# Reading a minibinder's interface through its substitutions

The target was the negative modulator of initiation of replication from *Proteus mirabilis*.

Target sequence: MKKIEIDDELYRYIASETRHIGESASDILRRLLKLDAKQPVQPVVVTESVQAPVVKQDADLKPVAPAKNPVREMRELLLSDSYAEKTKSVDRFLQILSTLYSLDSATFTQSAETVHGRTRIYFAGDEKTLLDSGRHTKPRHIPGTPFWVITNSNTERKRTMVQSIMQDMQFPANEIDKVCGTI

Starting binder sequence: MNIYERAYNSFMKNKEEFFKKYFGSIEPISDEVVGEFLAYLYDVIKNEEDELEDYSDEELKGYIADIFKEFAEFR

Folding the sequences together gives this model.
């Protein structure tokens, strides 16, 4: 690997152009200098082939049918005016969590309890508990829930937290990817 | 001085302390790791710019330290 010396101002600018966690300075520079192949955004026509063969399930899991379809509700969230007006990833993150809680508060609660750092608590019922675990973690109340969550993580870490909760709430992988991609 | 310049200066002043505390040594300090952390840090700061402008240097150092702890756990 070759190393170059650059001044602090240029270094700060290059670092500010980061789009992905773990992205190297070389990756950033290739993008800024137009030296990599662009990644075209393809319209994703998600044709969910609902395979509707008669499926007998031995587990006898009766899904508790919520009054709402969770996948439909998350799609409606992503298309909503209130979501579209959120310009910061933290605000979209909080709105997603609020909606997930409203869909299945019991599963959300069980899942949130498993989402933590090695020693740092991520979710709690009050701000003080989170601040005791990390004084500058920027706890925010999740509207419509009894929970507070730390917000001092980058966008990709917030996506990972949402992914973990949506997996526990049994969302399909394609819906999880779609929701996380909007943060 | 904007908040990104303040955060850069604070991290660069304190990076050996942060590496000792959260990696157990300064051996991992390299331009590549520093650049990766600064990119991580700036992504977090984008959510907090207005609030951070009022931080003291001590508060900013603590804010950066908590972010560095998260960065270190996943590297």
């Amino acid at each position: 690997m070759k190393k170059i010396e650059i001044d602090d101002e240029l270094y700060r600018y290059i670092a500010s152009e980061t789009r992905h966690i773990g992205e190297s300075a070389s990756d950033i520079l290739r993008r800024l200098l137009k030296l990599d192949a662009k990644q075209p955004v393809q319209p994703v026509v998600v044709t969910e082939s609902v395979q509707a063969p008669v499926v007998k399930q031995d587990a006898d899991l009766k899904p508790v049918a919520p009054a709402k379809n969770p996948v439909r509700e998350m799609r409606e969230l992503l298309l909503s005016d209130s979501y579209a007006e959120k310009t910061k990833s933290v605000d979209r993150f909080l709105q997603i969590l609020s909606t997930l809680y409203s869909l299945d508060s019991a599963t959300f609660t069980q899942s949130a309890e498993t989402v933590h750092g090695r020693t740092r608590i991520y979710f709690a019922g009050d701000e003080k508990t989170l601040l005791d675990s990390g004084r500058h973690t920027k706890p925010r109340h999740i509207p419509g829930t009894p929970f507070w969550v730390i917000t001092n993580s980058n966008t990709e870490r917030k996506r990972t937290m949402v992914q973990s909760i949506m997996q526990d709430m049994q969302f399909p992988a394609n819906e999880i990817d779609k929701v996380c991609g909007t943060i | 001085m904007n908040i990104y310049e303040r955060a850069y200066n604070s991290f660069m002043k304190n990076k050996e302390e942060f590496f000792k505390k959260y990696f157990g040594s300064i051996e991992p300090i390299s331009d590549e790791v520093v650049g990766e952390f600064l990119a991580y840090l700036y992504d977090v700061i984008k959510n907090e710019e207005d609030e951070l402008e009022d931080y003291s240097d001590e508060e900013l150092k603590g804010y950066i330290a908590d972010i560095f702890k998260e960065f270190a756990e996943f590297r």

Every structure here was computed, and every effect on binding reflects a prediction of how good the interface was, with nothing measured.

## The contact faces of helices 2 and 3

The first step, Tyr42Val/Asp43Thr in the binder's helix 2, scored far below the starting design. Tyr42 had rested against the target's Arg12 and Ser16, while Asp43 had touched target Asn154 and hydrogen-bonded to Thr155, including its backbone. The variant could not be placed reliably on the target, and neither substitution could be blamed alone. The starting design remained the template, the best design so far, on which each new step was built.

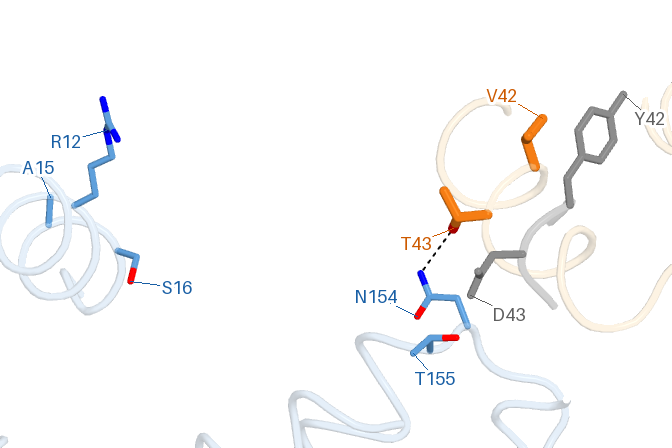
Tyr42Val/Asp43Thr, with old side chains in gray, new ones in orange, and target residues including Arg12, Ser16, Asn154 and Thr155 in blue. These views use one predicted model apiece and draw its polar contacts as dashes; some don't hold up in repeat predictions, and the text doesn't count them.

In helix 3, Lys69Leu/Glu70Asp also landed far below the template. Lys69 had hydrogen-bonded to target Thr119, though it sat near the like charge of Arg120. Glu70 had formed a salt bridge with that arginine and a hydrogen bond with target Tyr122. A shorter acid might struggle to reach these partners, but there was no trustworthy bound structure in which to check.

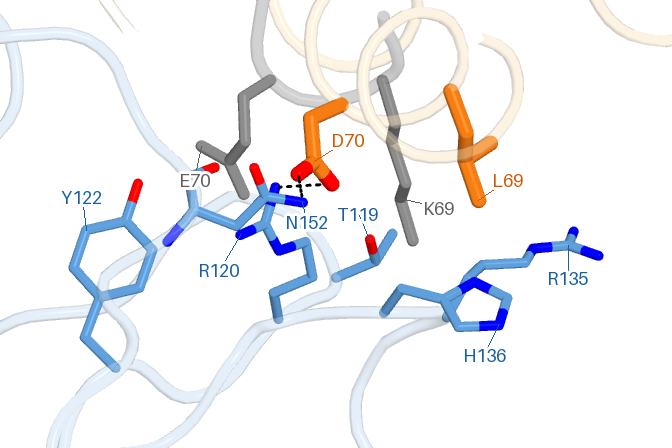
Lys69Leu/Glu70Asp beside target Thr119, Arg120 and Tyr122.

Glu48Tyr/Asp66Glu scored above the template and took its place. On helix 2, Tyr48 kept the glutamate's contact with target Lys138 and added hydrogen bonds to Arg140 and Thr151. On helix 3, Glu66 preserved the salt bridge to target Arg120, giving up hydrogen bonds to the backbone of Arg135 and His136 to lie along Gly134, Arg135 and Thr137. Longer side chains plausibly suited these target loops, although the gain belonged to the pair.

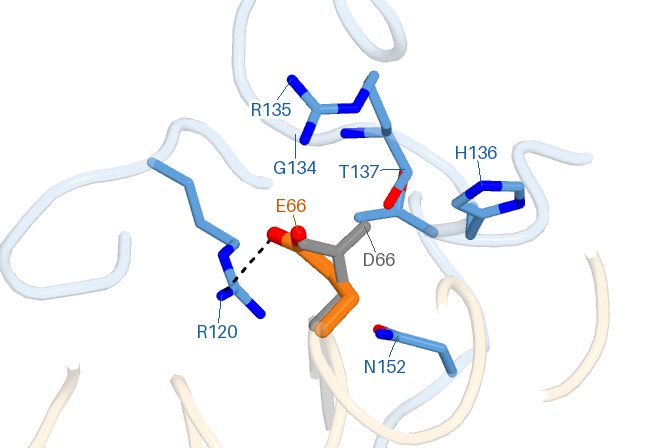
Asp66Glu with target Arg120 and the loop from Gly134 to Thr137.

## The edges of the interface

Ser30Thr/Lys46Gly came in below the new template. Binder position 30, in a loop, had no lasting target contact with either residue. Lys46 had only grazed target Lys88 and Thr155, and Gly46 hydrogen-bonded to Lys88 through its own backbone. Meanwhile, the binder's Tyr63 and Glu66 lost some packing. Glycine may have loosened helix 2, but its effect was not isolated.

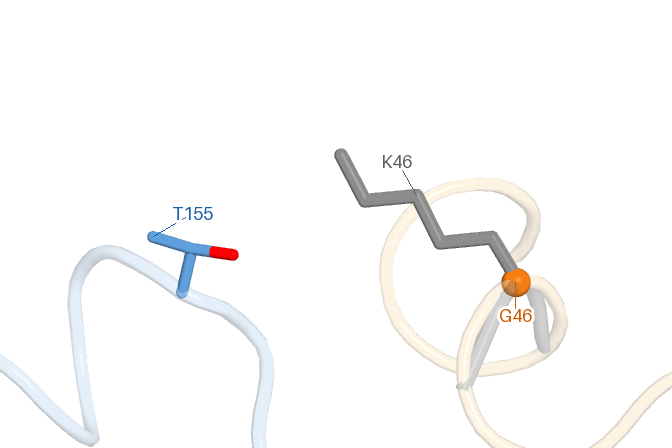
Lys46Gly near target Thr155.

With Phe74Asn, the design fell far below the template. The phenylalanine, near the end of helix 3, had leaned on target Arg157, and without it no dependable binding arrangement emerged. An aromatic ring offers arginine a broad surface that a small polar amide probably could not replace.

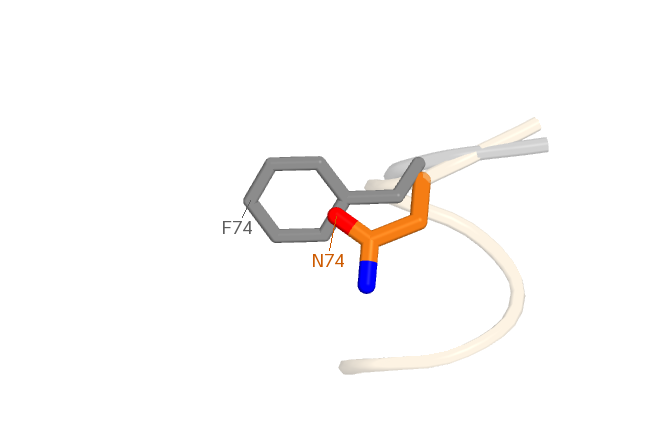
Phe74Asn, with the old binder overlaid on the new pose and no target residue near enough to draw.

Tyr40His edged slightly above the template and was carried forward. Tyrosine at this helix 2 position had packed against target Asn154; histidine kept that contact and added a hydrogen bond to the same residue. A more compact side chain may have fitted better beside the asparagine's amide.

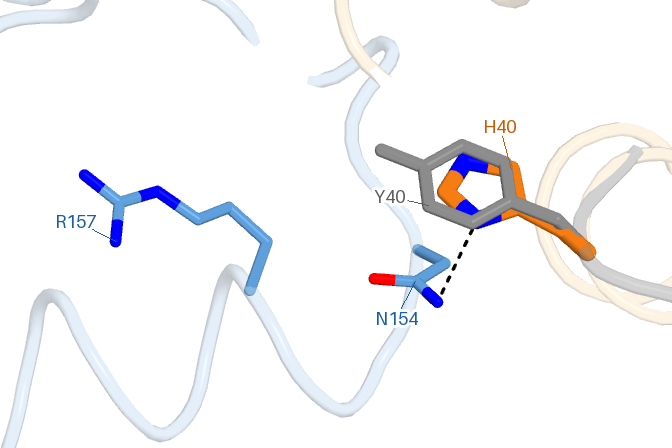
Tyr40His next to target Asn154 and Arg157.

Gly62His scored level with the template and was not kept. Where glycine in helix 3 had hardly reached target His136, histidine packed against it. Other contacts shifted both ways: binder Glu70 gained a salt bridge to target Arg157, while binder Tyr48 and Tyr63 lost interactions. The gains and losses may have cancelled.

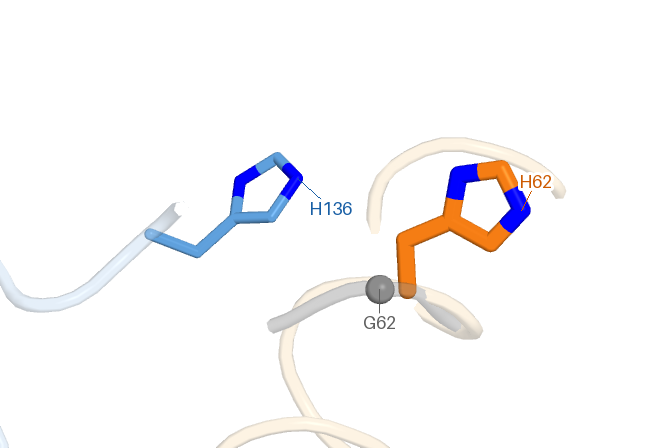
Gly62His alongside target His136.

Lys46Tyr slipped slightly below the template. Like glycine before it, tyrosine replaced a glancing contact with target Lys88 by a hydrogen bond from the binder's backbone, while binder Tyr48, Tyr63 and Glu70 each lost some packing. Lysine may have helped indirectly, by supporting the helix or its placement.

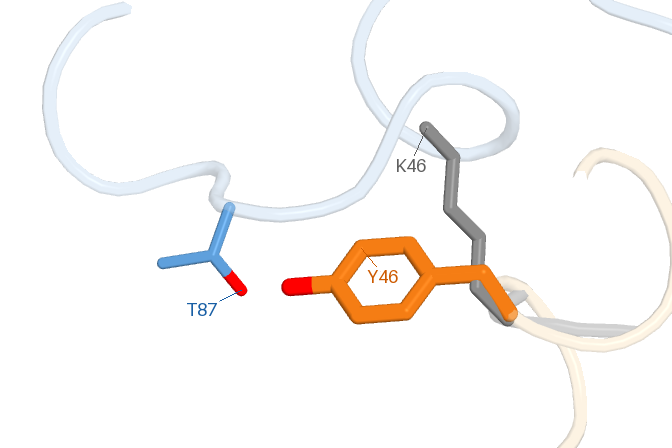
Lys46Tyr near target Thr87.

## Around target Arg120 and Asn154

Glu66Gln put the design far below the template. Glutamine still lay along the target loop from Arg135 to Thr137, but the salt bridge, backbone hydrogen bond and packing with target Arg120 all disappeared. Binder Glu70 also lost its hydrogen bond to target Tyr122, and a new bridge from binder Glu73 to Arg120 did not compensate. Because glutamine is nearly glutamate's size but neutral, this step pointed to a need for negative charge at position 66.

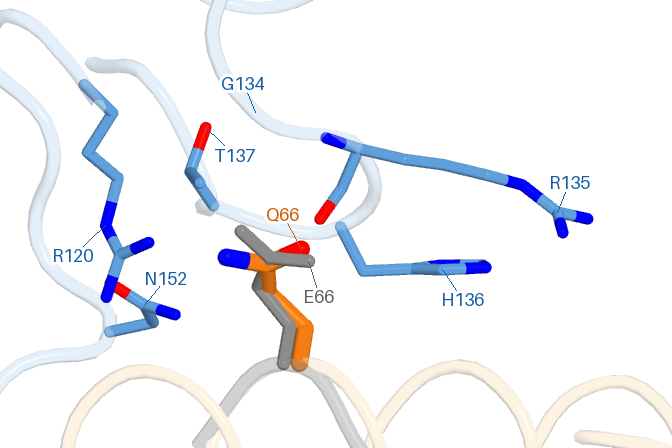
Glu66Gln with target Arg120, Arg135, His136 and Thr137.

Tyr55Ser/Glu66Asp roughly tied with the template, which stayed in place. Serine gave up the hydrogen bond from the binder's loop residue Tyr55 to target Lys138. Asp66 retained the salt bridge and backbone hydrogen bond to target Arg120 and shifted its loop contacts to His136. In this setting either acid seemed adequate, and the Tyr55 bond looked dispensable.

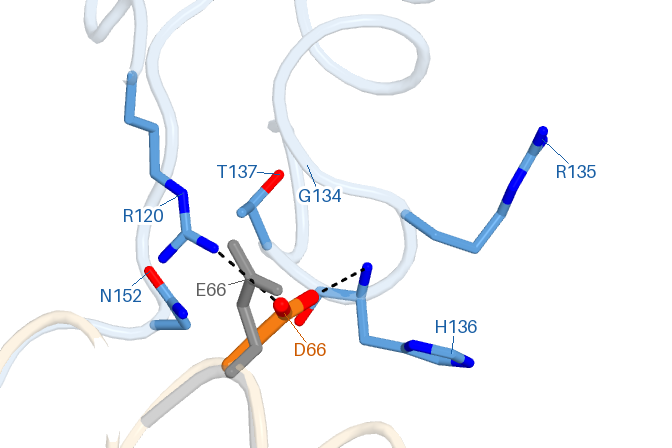
Glu66Asp beside target Arg120 and the loop containing His136.

His40Leu scored neither clearly above nor below the template, so histidine stayed. Leucine still touched target Asn154 but could not hydrogen-bond through its side chain, which suggested that this bond alone did not explain histidine's small advantage over tyrosine. Binder Glu70 also lost its salt bridge to target Arg120 at no evident cost.

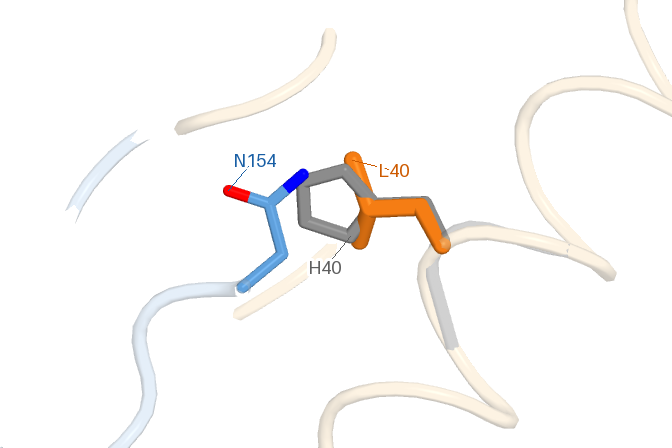
His40Leu against target Asn154.

Made alone, Glu70Asp scored below the template. Glutamate had packed against target Arg120 and Tyr122, bridging to the first and hydrogen-bonding to the second. Aspartate, one methylene shorter, left both and paired with target Arg157. The charge was unchanged, so reach appeared to matter here.

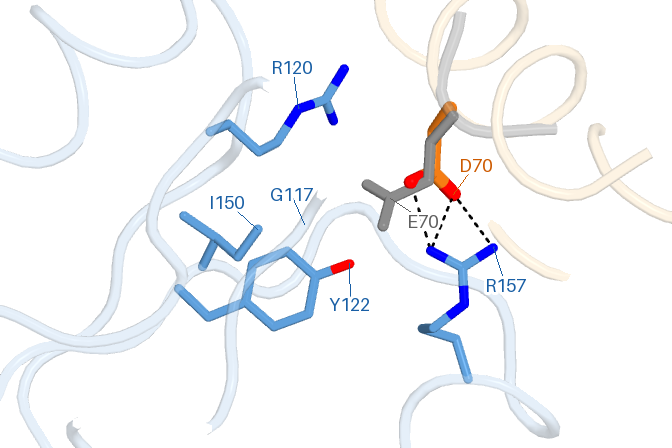
Glu70Asp among target Arg120, Tyr122 and Arg157.

The helix 2 pair His40Ser/Leu52Trp finished about even with the template and was set aside. Serine kept a hydrogen bond to target Asn154 without histidine's packing. Position 52 stayed marginal, brushing target Lys138 as leucine and Asn152 as tryptophan. The binder's Glu51 and Tyr55 both lost their polar links to Lys138, hinting that these were secondary or offset by new contacts elsewhere.

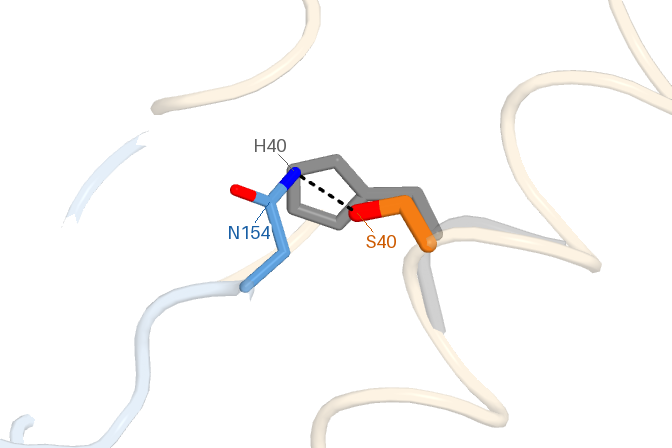
His40Ser beside target Asn154.

Glu66Asp/Lys69Ile likewise matched the template without replacing it. Asp66 again held the salt bridge to target Arg120. Lys69 had touched target Thr119 with its charge close to Arg120, whereas isoleucine packed directly on the arginine. Removing a likely repulsion brought no net benefit in this pairing.

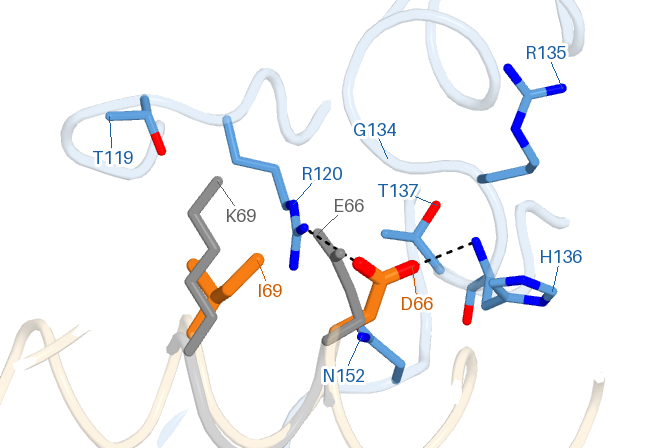
Glu66Asp/Lys69Ile with target Thr119, Arg120 and His136.

## Helix 3 and the binder's outlying positions

Ile29Leu scored on a par with the template and was not adopted. Neither residue in this binder loop made a persistent target contact. Small shifts appeared near the start of both chains, including a hydrogen bond from binder Tyr8 to target Asp7, without apparent consequence.

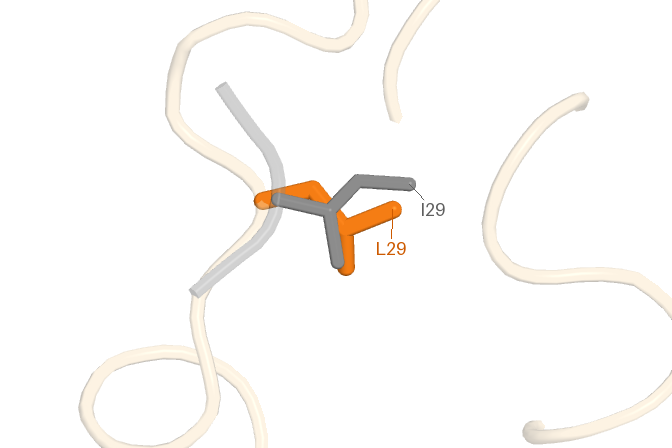
Ile29Leu, with the old binder superimposed on the new pose and no target residue close enough to show.

Glu70Trp ended up below the template. The large ring kept contact with target Arg120 and Tyr122, spread onto Ile150, Asn152, Ser153 and Arg157, and hydrogen-bonded to Asn152. However, glutamate's salt bridge and its bond to Tyr122 were gone, and binder Glu66 lost some packing. Extra surface apparently could not replace a well-placed carboxylate.

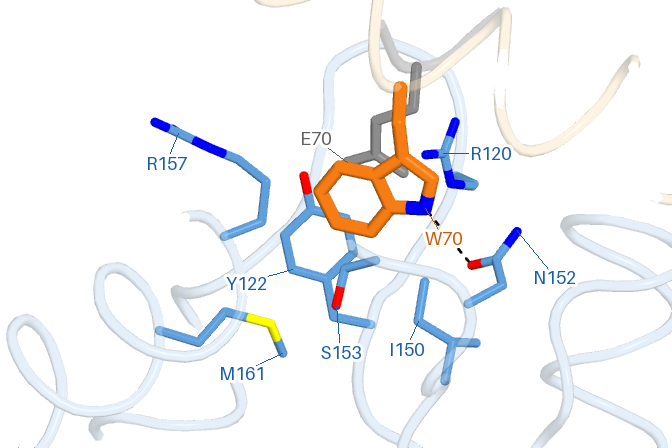
Glu70Trp surrounded by target Arg120, Tyr122, Ile150, Asn152, Ser153 and Arg157.

Tyr63Phe rose slightly above the template and became the new one. Both rings packed against target His136 and Lys138, so the contacts at this position did not explain the gain. Perhaps it helped to shed a hydroxyl with no bonding partner on the target. Binder Tyr48 also exchanged its hydrogen bond to target Arg140 for one to the backbone of Thr151.

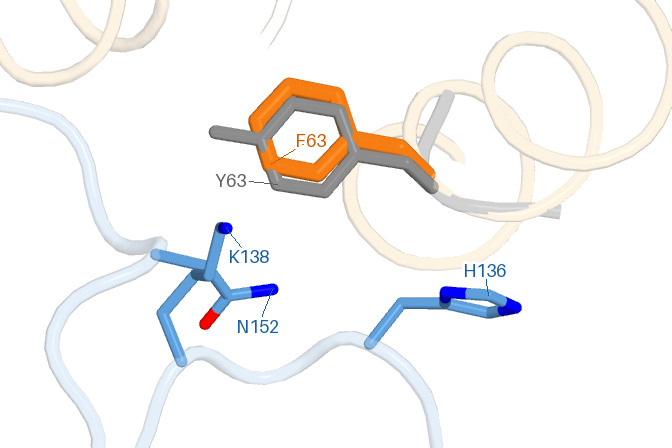
Tyr63Phe with target His136, Lys138 and Asn152.

Val33Thr scored much the same as that template, and valine was retained. Neither side chain engaged the target steadily from this part of helix 2, consistent with tolerance for a polar residue of similar shape. Binder Glu70 traded its packing on target Tyr122 for a salt bridge to Arg157.

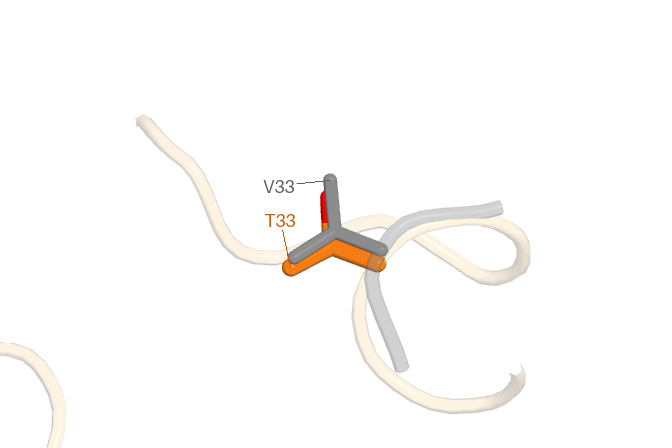
Val33Thr, with no target residue within drawing distance.

## The whole interface

The best design carried Tyr40His/Glu48Tyr/Tyr63Phe/Asp66Glu. It scored far above the starting design, and its interface was predicted with confidence.

Final binder sequence: MNIYERAYNSFMKNKEEFFKKYFGSIEPISDEVVGEFLAHLYDVIKNYEDELEDYSDEELKGFIAEIFKEFAEFR

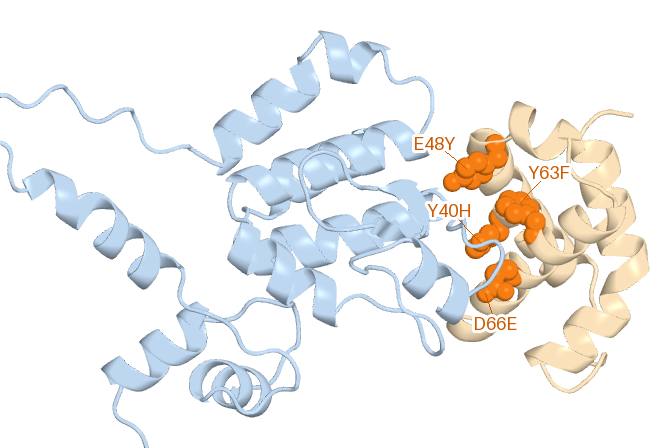
The final complex, with the target in pale blue, the binder in pale orange and the side chains that differ from the start as orange spheres.

On helix 3, the predictions favored acids facing target Arg120, flanked by aromatic rings. Binder position 66 accepted glutamate or aspartate, while position 70 preferred glutamate, probably for its reach to target Tyr122. Phenylalanine suited position 74, against target Arg157, and was slightly preferred at 63, against target His136 and Lys138.

On helix 2, they favored Tyr48, introduced together with Glu66, spanning target Lys138 and Thr151. Binder Asp43 hydrogen-bonded to target Thr155, binder Val44 packed on Asn152 and Asn154, and binder Asn47 bonded to the backbone of Ser89 and Val90, though none was varied alone. Position 40, beside target Asn154, accommodated histidine, leucine or, in a paired substitution, serine.

The predictions argued against neutralizing binder position 66, shortening Glu70 or swapping it for a bulky ring, and putting a small polar residue at 74. They also disfavored changing Tyr42 and Asp43 together and, more mildly, replacing Lys46. Above all, they favored keeping the acids within reach of their partners over simply covering more of the target.